Q: The target is a plasmid stabilization protein from Alphaproteobacteria, or possibly one domain of it: MTLVTWTETAIDDLQAHAAYIAQFNPYAASRIVRHLFTAGNSLATFPKSGKARSDGTRELAVVHPYILVYDIVEDEVRILRVWHGAQDRG

The starting binder is a nanobody: QWQLVESGGGLVQAGGSLRLSCTASGFTSRILETGWYRQTAGNEREWVAFIDSFGFTVYADSVKGRFTISRDNAKNTVYLQMNSLKPEDTAVYYCATVTEDDEDEYSWGQGTPVTVSS

Co-folded model of the target and the binder:
């Protein structure tokens, strides 16, 4: 089983998104956080689910409009960023 | 039938601390998230913080750095540690949960009053 690790930067990204949504709808903020963690942690089982990027990372876009950017190093999936698709031009 | 019971409220001087508890009992379904809200007379409930099933926490700007939400899964209890309390923190504090069986609706406790005196 592959380990999934969320980097400090990814957690900070998630915190910023959640705090923004929570100003308007705390329930929606908590649902989005829950869905993003579930999606990212599913990479323990399906590490290649995300689309490969040219820089060697992958992106998983199953919780619209958010994108998880991750890489795979040996038996570890590292969640590097949580981007908002409309504002992200990585 | 499940219940949410808040406790730990009371009277405290400004600058003081209180720890609120929200204990859940009677569940037949997994709790996905627990949040704290507060309400003053004549106003809408104001969100304070939440903790999800993964342990991720989010705070309202008005309490960030002063309040800490945490969970003890063995006791089915969520805590709100309130430090550096101010008179404007005076309110009835409610906990609320979302469960796997009903993800679209909060289940609410009865509330615990907190008074912060000058």
């Amino acid at each position: 089983m592959t380990l999934v690790t969320w980097t400090e930067t990814a957690i900070d990204d998630l915190q910023a998104h959640a705090a923004y949504i929570a100003q308007f709808n705390p329930y929606a903020a908590s649902r989005i956080v829950r869905h993003l963690f579930t999606a990212g942690n599913s990479l323990a089982t399906f590490p290649k689910s995300g689309k490969a990027r040219s820089d060697g990372t992958r992106e998983l876009a199953v919780v619209h409009p958010y994108i998880l950017v991750y890489d795979i190093v040996e038996d570890e999936v590292r969640i590097l960023r949580v981007w908002h698709g409309a504002q992200d031009r990585g | 039938q499940w219940q949410l019971v808040e406790s730990g409220g009371g009277l405290v001087q400004a600058g003081g601390s209180l720890r609120l508890s929200c204990t859940a009992s009677g569940f037949t379904s997994r709790i996905l998230e627990t949040g704290w809200y507060r309400q003053t007379a004549g106003n809408e409930r104001e969100w304070v913080a939440f903790i999800d099933s993964f342990g991720f926490t989010v705070y309202a700007d008005s309490v960030k750095g002063r309040f800490t939400i945490s969970r003890d899964n063995a006791k089915n209890t969520v805590y709100l540690q309130m430090n550096s309390l101010k008179p404007e923190d005076t309110a009835v504090y409610y906990c609320a949960t979302v469960t796997e069986d009903d993800e679209d609706e909060y289940s609410w406790g009865q509330g615990t009053p907190v008074t912060v005196s000058s």

Where do they meet?

A: On a helical face of the target. Numbering sequentially along each chain, the binder's CDR2 covers target Leu14, Gln15, Val33 and Phe37, CDR1 meets Ser30 and Arg34, and CDR3 gathers around Tyr27. All structures and binding effects here are computed predictions, not experimental measurements.

Q: The first candidate is F50M+F54Y+F56Y. In CDR2, Phe50 rests on target Ala29 and Ser30, Phe54 on target Phe37, and Phe56 on target Leu14, Gln15, Val33 and Phe37. Do these swaps make association less stable?

A: Yes, it is predicted to be far less stable. No reliable pose emerges, and the blame cannot be divided among the swaps.

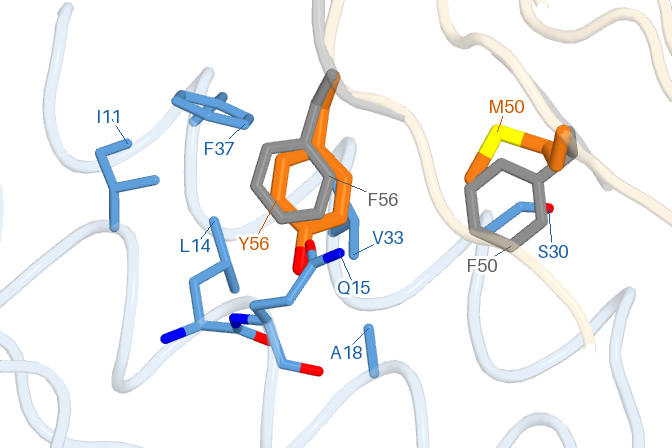
F56Y and F50M are laid onto the earlier pose near target Leu14, Val33 and Phe37, with old side chains gray, new ones orange and target residues blue. These views use one predicted model apiece and draw its polar contacts as dashes; the discussion ignores those that don't recur across predictions.

Q: Binder Phe54 touches target Phe37, Thr57 has a backbone hydrogen bond to target Gln15, and CDR3's Tyr106 lies against target Tyr27. What happens with F54L+T57D+Y106N?

A: Predicted binding gets weaker. The pose is uncertain, though losing two aromatic contacts is a plausible cost.

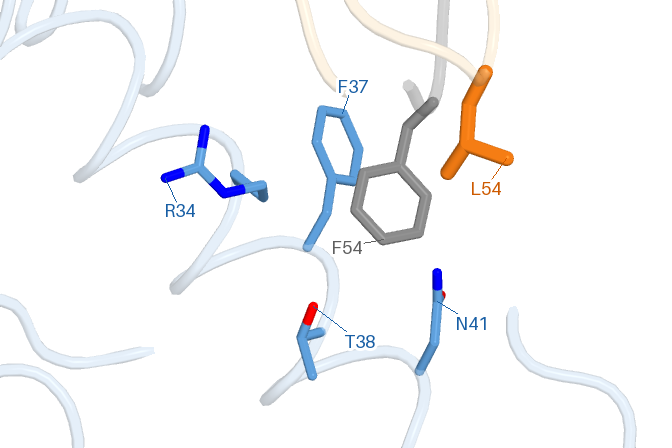
F54L is shown beside target Arg34 and Phe37.

Q: Does binding survive F56L, which replaces the ring lying on target Leu14, Gln15, Val33 and Phe37?

A: Yes, and it is predicted to improve, so this becomes the incumbent, the design later swaps build on. Leucine reaches the same four residues, while binder Asp52 gains contact with target Val33 and Phe37. A smaller hydrophobic side chain may let the loop settle more comfortably.

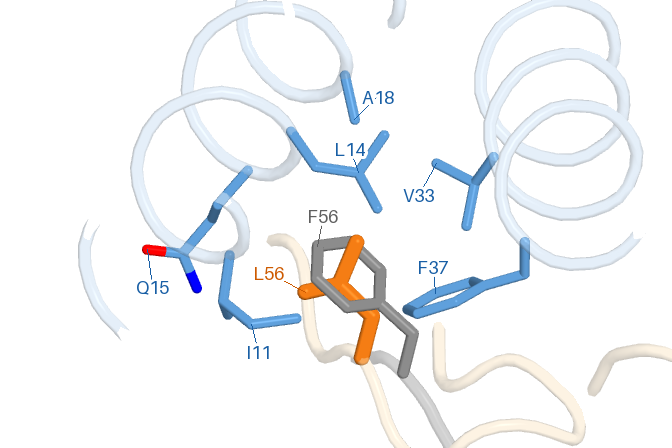
F56L is shown among target Leu14, Gln15, Val33 and Phe37.

Q: CDR1's Leu32 leans on target Arg34. Is L32K an improvement on the incumbent?

A: No, it is a large predicted step backward, with no dependable pose. Lysine would bring a positive charge next to arginine, so repulsion is a likely cause.

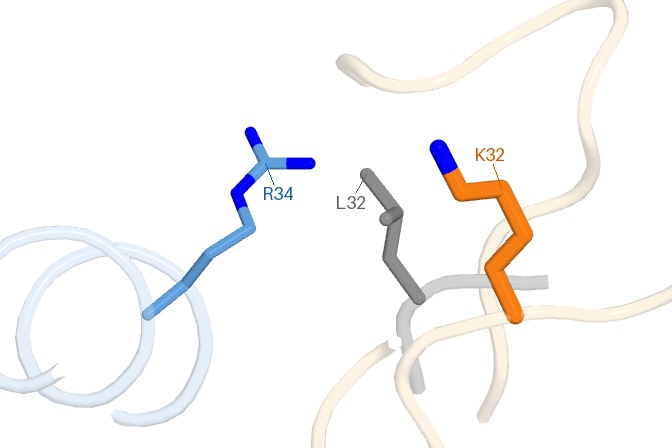
L32K is shown next to target Arg34.

Q: F50I+F54M+E103D changes the rings facing target Ala29, Ser30 and Phe37, plus CDR3's Glu103, which has a backbone hydrogen bond to target Tyr27. Should it bind worse?

A: Yes, it is expected to bind far worse. Its placement is unresolved; removing two rings while shortening an acidic side chain may disturb too much at once.

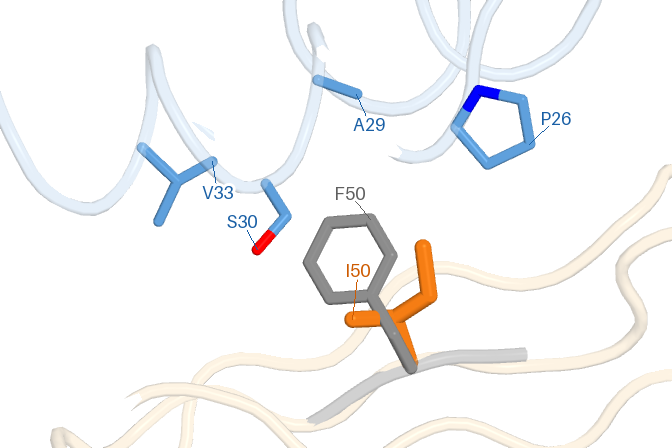
F50I is laid onto the earlier pose near target Ala29 and Ser30.

Q: Does F54M alone, opposite target Phe37, make association less stable?

A: Yes, modelled stability falls. Methionine still touches Phe37, binder Glu33 gains a salt bridge to target Arg34, and binder Phe50 reaches target Val33. Those gains don't explain a loss, but ring-against-ring packing may be worth more than a flexible chain's contact.

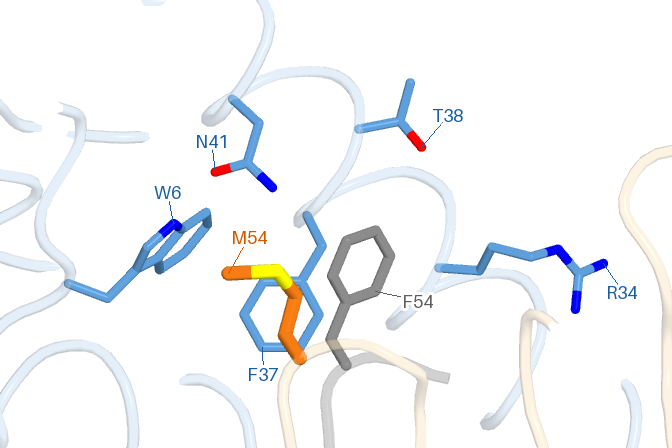
F54M is shown near target Arg34, Phe37 and Thr38.

Q: Binder Leu32 meets target Arg34, Phe54 meets target Phe37, and Leu56 spans the patch around target Leu14. What happens with L32P+F54D+L56F?

A: Computed binding gets much weaker, and no pose can be trusted. Proline may distort CDR1, and aspartate is a poor partner for a hydrophobic ring, but neither effect is isolated.

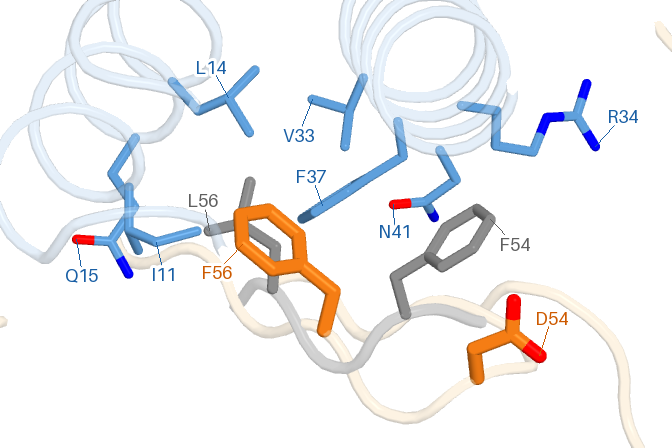
L56F and F54D are shown near target Leu14, Val33 and Phe37.

Q: CDR2's Asp52 sits against target Val33 and Phe37. Does binding survive D52N intact?

A: No, it is predicted to weaken. Asparagine only grazes those residues. It is close to aspartate in size, so the lost charge near target Arg34 or altered hydrogen bonding may matter when no extra hydrophobic packing compensates.

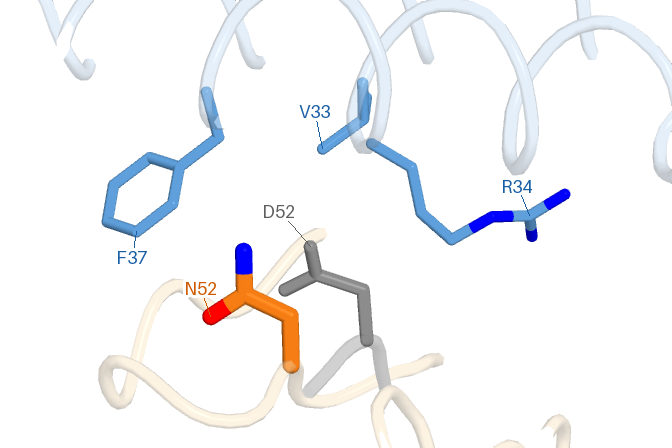
D52N is shown with target Val33, Arg34 and Phe37.

Q: CDR2's Val58 touches target Ala18 and Ala19. Is V58W an improvement?

A: No, predicted binding drops sharply, with no credible pose. Alanines let a helix approach closely, probably leaving too little room for tryptophan.

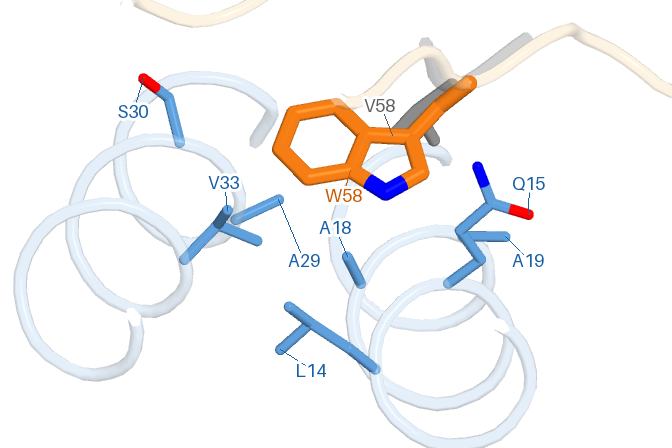
V58W is shown near target Ala18 and Ala19.

Q: Binder Glu33 rests on target Ser30, Leu56 on the target's Leu14 patch, and Val58 on those alanines. Should E33F+L56F+V58A bind worse?

A: No, it is expected to bind about the same, so the incumbent stays. The pose shifts: Phe33 covers target Pro26, Tyr27 and Ser30, and Phe56 adds target Ala18, while Ala58 has no steady partner. Binder Leu32 and Asp52 lose their packing as other contacts form, so gains and losses seem to cancel.

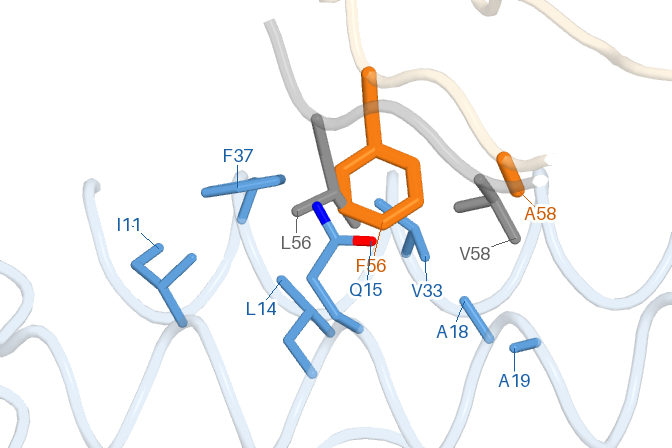
L56F and V58A are shown near target Leu14, Ala18 and Ala19.

Q: Binder Phe50 contacts target Ala29 and Ser30, Asp52 target Val33 and Phe37, and Phe54 that same Phe37. Does F50Y+D52L+F54M make association less stable?

A: No, modelled association becomes more stable, and all three swaps join F56L in the incumbent. Tyr50 hydrogen-bonds to the backbone of target Pro26 and Ser30, Leu52 covers target Val33, and Met54 keeps target Phe37. Binder Glu33 gains a salt bridge to target Arg34, while Leu56 lets go of target Val33 and Phe37. Since F54M alone is unfavorable, the benefit probably comes from position 50, 52 or both.

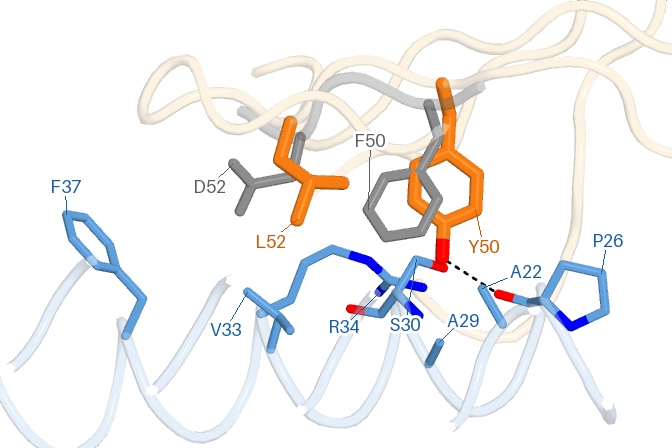
F50Y and D52L are shown with target Pro26, Ser30 and Val33.

Q: Binder Glu33 now bonds to target Ser30 and Arg34, whereas CDR2's Ser53 and CDR3's Glu105 have no steady partners. What happens with E33I+S53D+E105R?

A: Predicted binding gets much weaker. Ile33 merely rests on target Ser30, Asp53 takes up a salt bridge to target Arg34, and Arg105 brushes target Tyr27. Binder Arg30 ends up near the like-charged Arg34, and Tyr50 loses target Pro26. Lost hydrogen bonds and repulsion could both contribute.

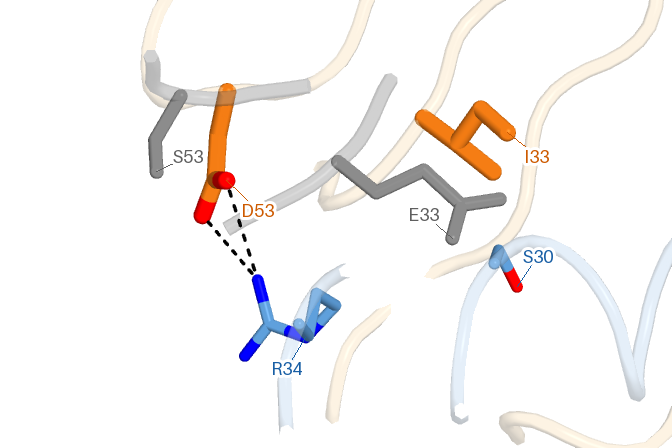
E33I and S53D are shown beside target Ser30 and Arg34.

Q: Binder Leu32 touches target Arg34, Met54 touches target Phe37, and Thr57 has its backbone bond to target Gln15. Does binding survive L32I+M54I+T57Y intact?

A: No, it weakens in the prediction. Ile54 keeps its partner, but Ile32 loses steady contact and Tyr57 only skims target Gln15. Those two losses are the likeliest explanation.

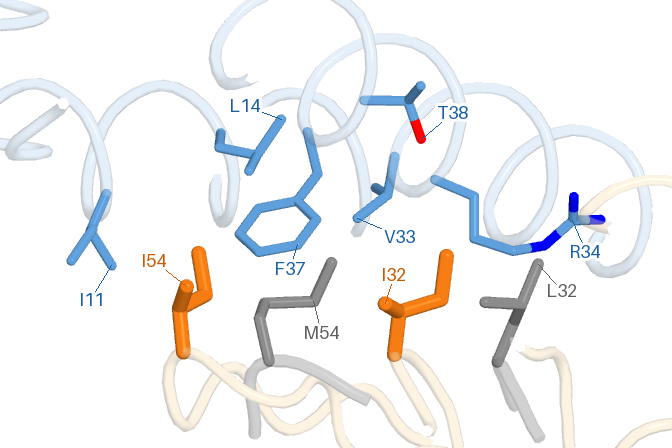
M54I and L32I are shown near target Arg34 and Phe37.

Q: Binder Met54 faces target Phe37, Leu56 covers target Leu14 and Gln15, and Glu103 now hydrogen-bonds to target His35. Is M54V+L56N+E103S an improvement?

A: No, it is a large computed setback with no settled pose. It plausibly gives up both hydrophobic cover and an acid suited to the target's basic residues.

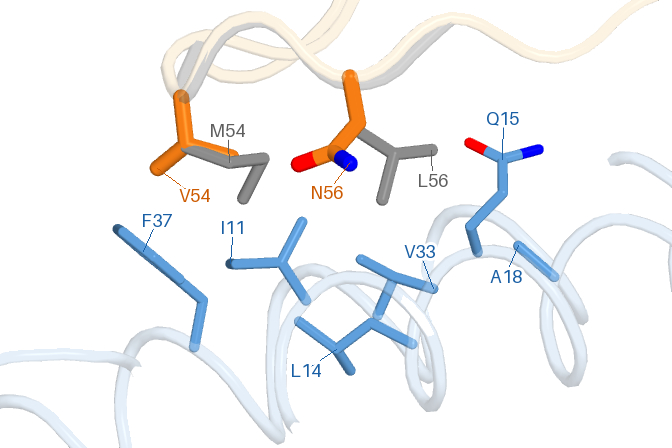
L56N and M54V are laid onto the earlier pose near target Leu14, Gln15 and Phe37.

Q: CDR3's Val98 hardly reaches target Arg34. Should V98G bind worse than the incumbent?

A: Yes, far worse by prediction. Glycine makes no lasting contact, and binder Tyr50 loses its hydrogen bond and packing with target Pro26. Valine may support the binding loops, which flexible glycine, lacking a side chain, would do poorly.

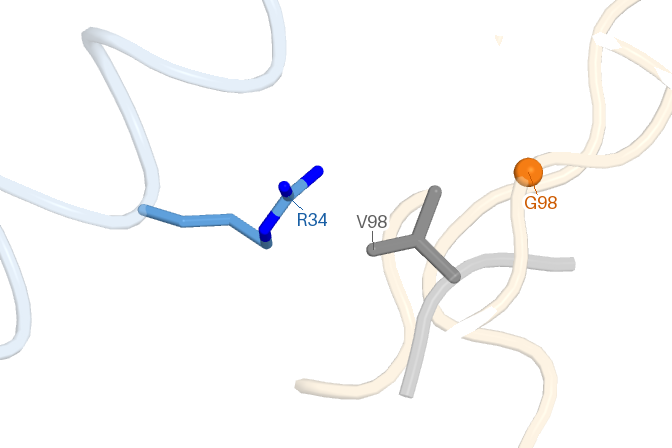
V98G is shown with target Arg34.

Q: Binder Leu56 lies on target Leu14 and Gln15. Does restoring the ring with L56F make association less stable?

A: Yes, predicted stability falls. Phenylalanine adds target Ala18, Val33 and Phe37, and binder Leu52 reaches target Arg34, yet Tyr50 again loses target Pro26. The larger ring may gain its contacts at the expense of fit elsewhere.

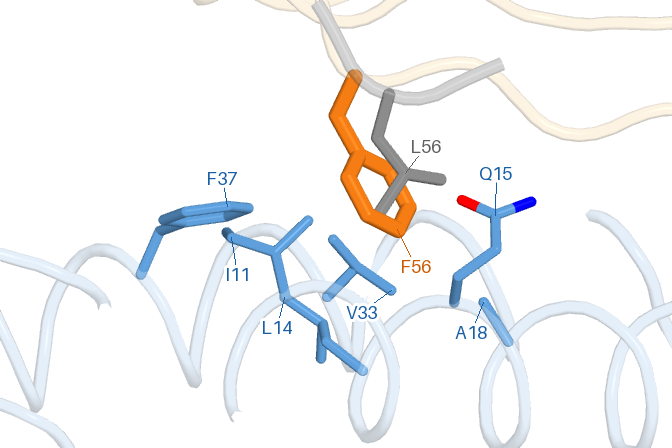
L56F is shown among target Leu14, Ala18, Val33 and Phe37.

Q: Binder Tyr50 bonds to the backbone of target Pro26 and Ser30, Met54 touches target Phe37, and Glu105 has no steady partner. What happens with Y50F+M54F+E105R?

A: Predicted binding improves, making this the incumbent. Phe50 rests on target Ala29 and Ser30, Phe54 on target Arg34 and Phe37, and Arg105 just grazes target Tyr27. Binder Leu52 adds target Arg34, Val58 adds target Ala19, and Glu103 gains a backbone hydrogen bond to target Tyr27. The earlier F54M result suggests that restoring the ring helps, though these swaps aren't separated. Tyrosine's hydrogen bonds appear dispensable.

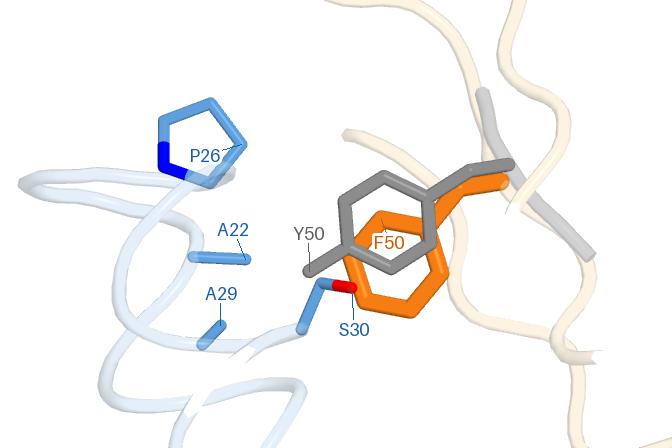
Y50F is shown near target Pro26, Ala29 and Ser30.

Q: Which design comes out best overall?

A: That one, which carries D52L+F56L+E105R relative to the start and is predicted to bind far better, with a confidently modelled interface: QWQLVESGGGLVQAGGSLRLSCTASGFTSRILETGWYRQTAGNEREWVAFILSFGLTVYADSVKGRFTISRDNAKNTVYLQMNSLKPEDTAVYYCATVTEDDEDRYSWGQGTPVTVSS

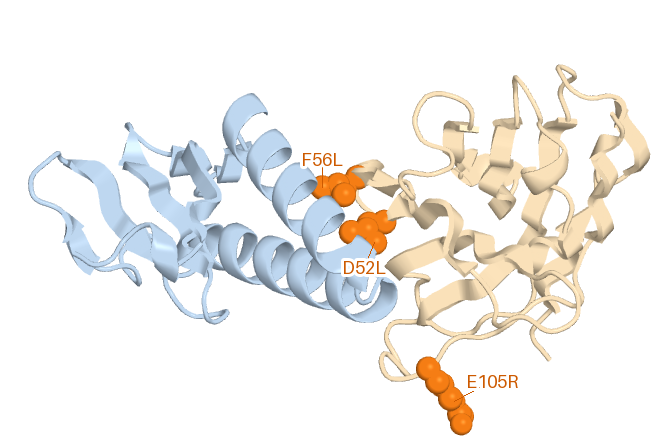
The whole final complex is shown with the target pale blue, the binder pale orange and side chains that differ from the start as orange spheres.

Q: What does this target want from a binder?

A: The predictions favor a hydrophobic CDR2 with well-matched sizes: Phe50 over target Ala29 and Ser30, Leu52 on target Val33 and Arg34, and Phe54 against target Phe37. Leucine beats phenylalanine at 56, and compact Val58 suits the target's alanines. Single swaps support the choices at 54, 56 and 58, whereas Leu52 and Arg105 arrive only in combinations.

Around that core, the favored design keeps framework Trp47 on target Ala22 and Pro26, Leu32 on target Arg34, and Tyr106 on target Tyr27. Binder Glu33 hydrogen-bonds to target Ser30, and Thr57 has a backbone bond to target Gln15. Acids in CDR3 complement the target's positive charges, with Glu103 pairing with target Arg31 and Arg34, and Asp104 with target Arg31.

The predictions argue against lysine at binder position 32, tryptophan's bulk at 58 and, less directly, small polar residues at 54 and 56. They also favor keeping Val98 rather than glycine, even though it scarcely meets the target.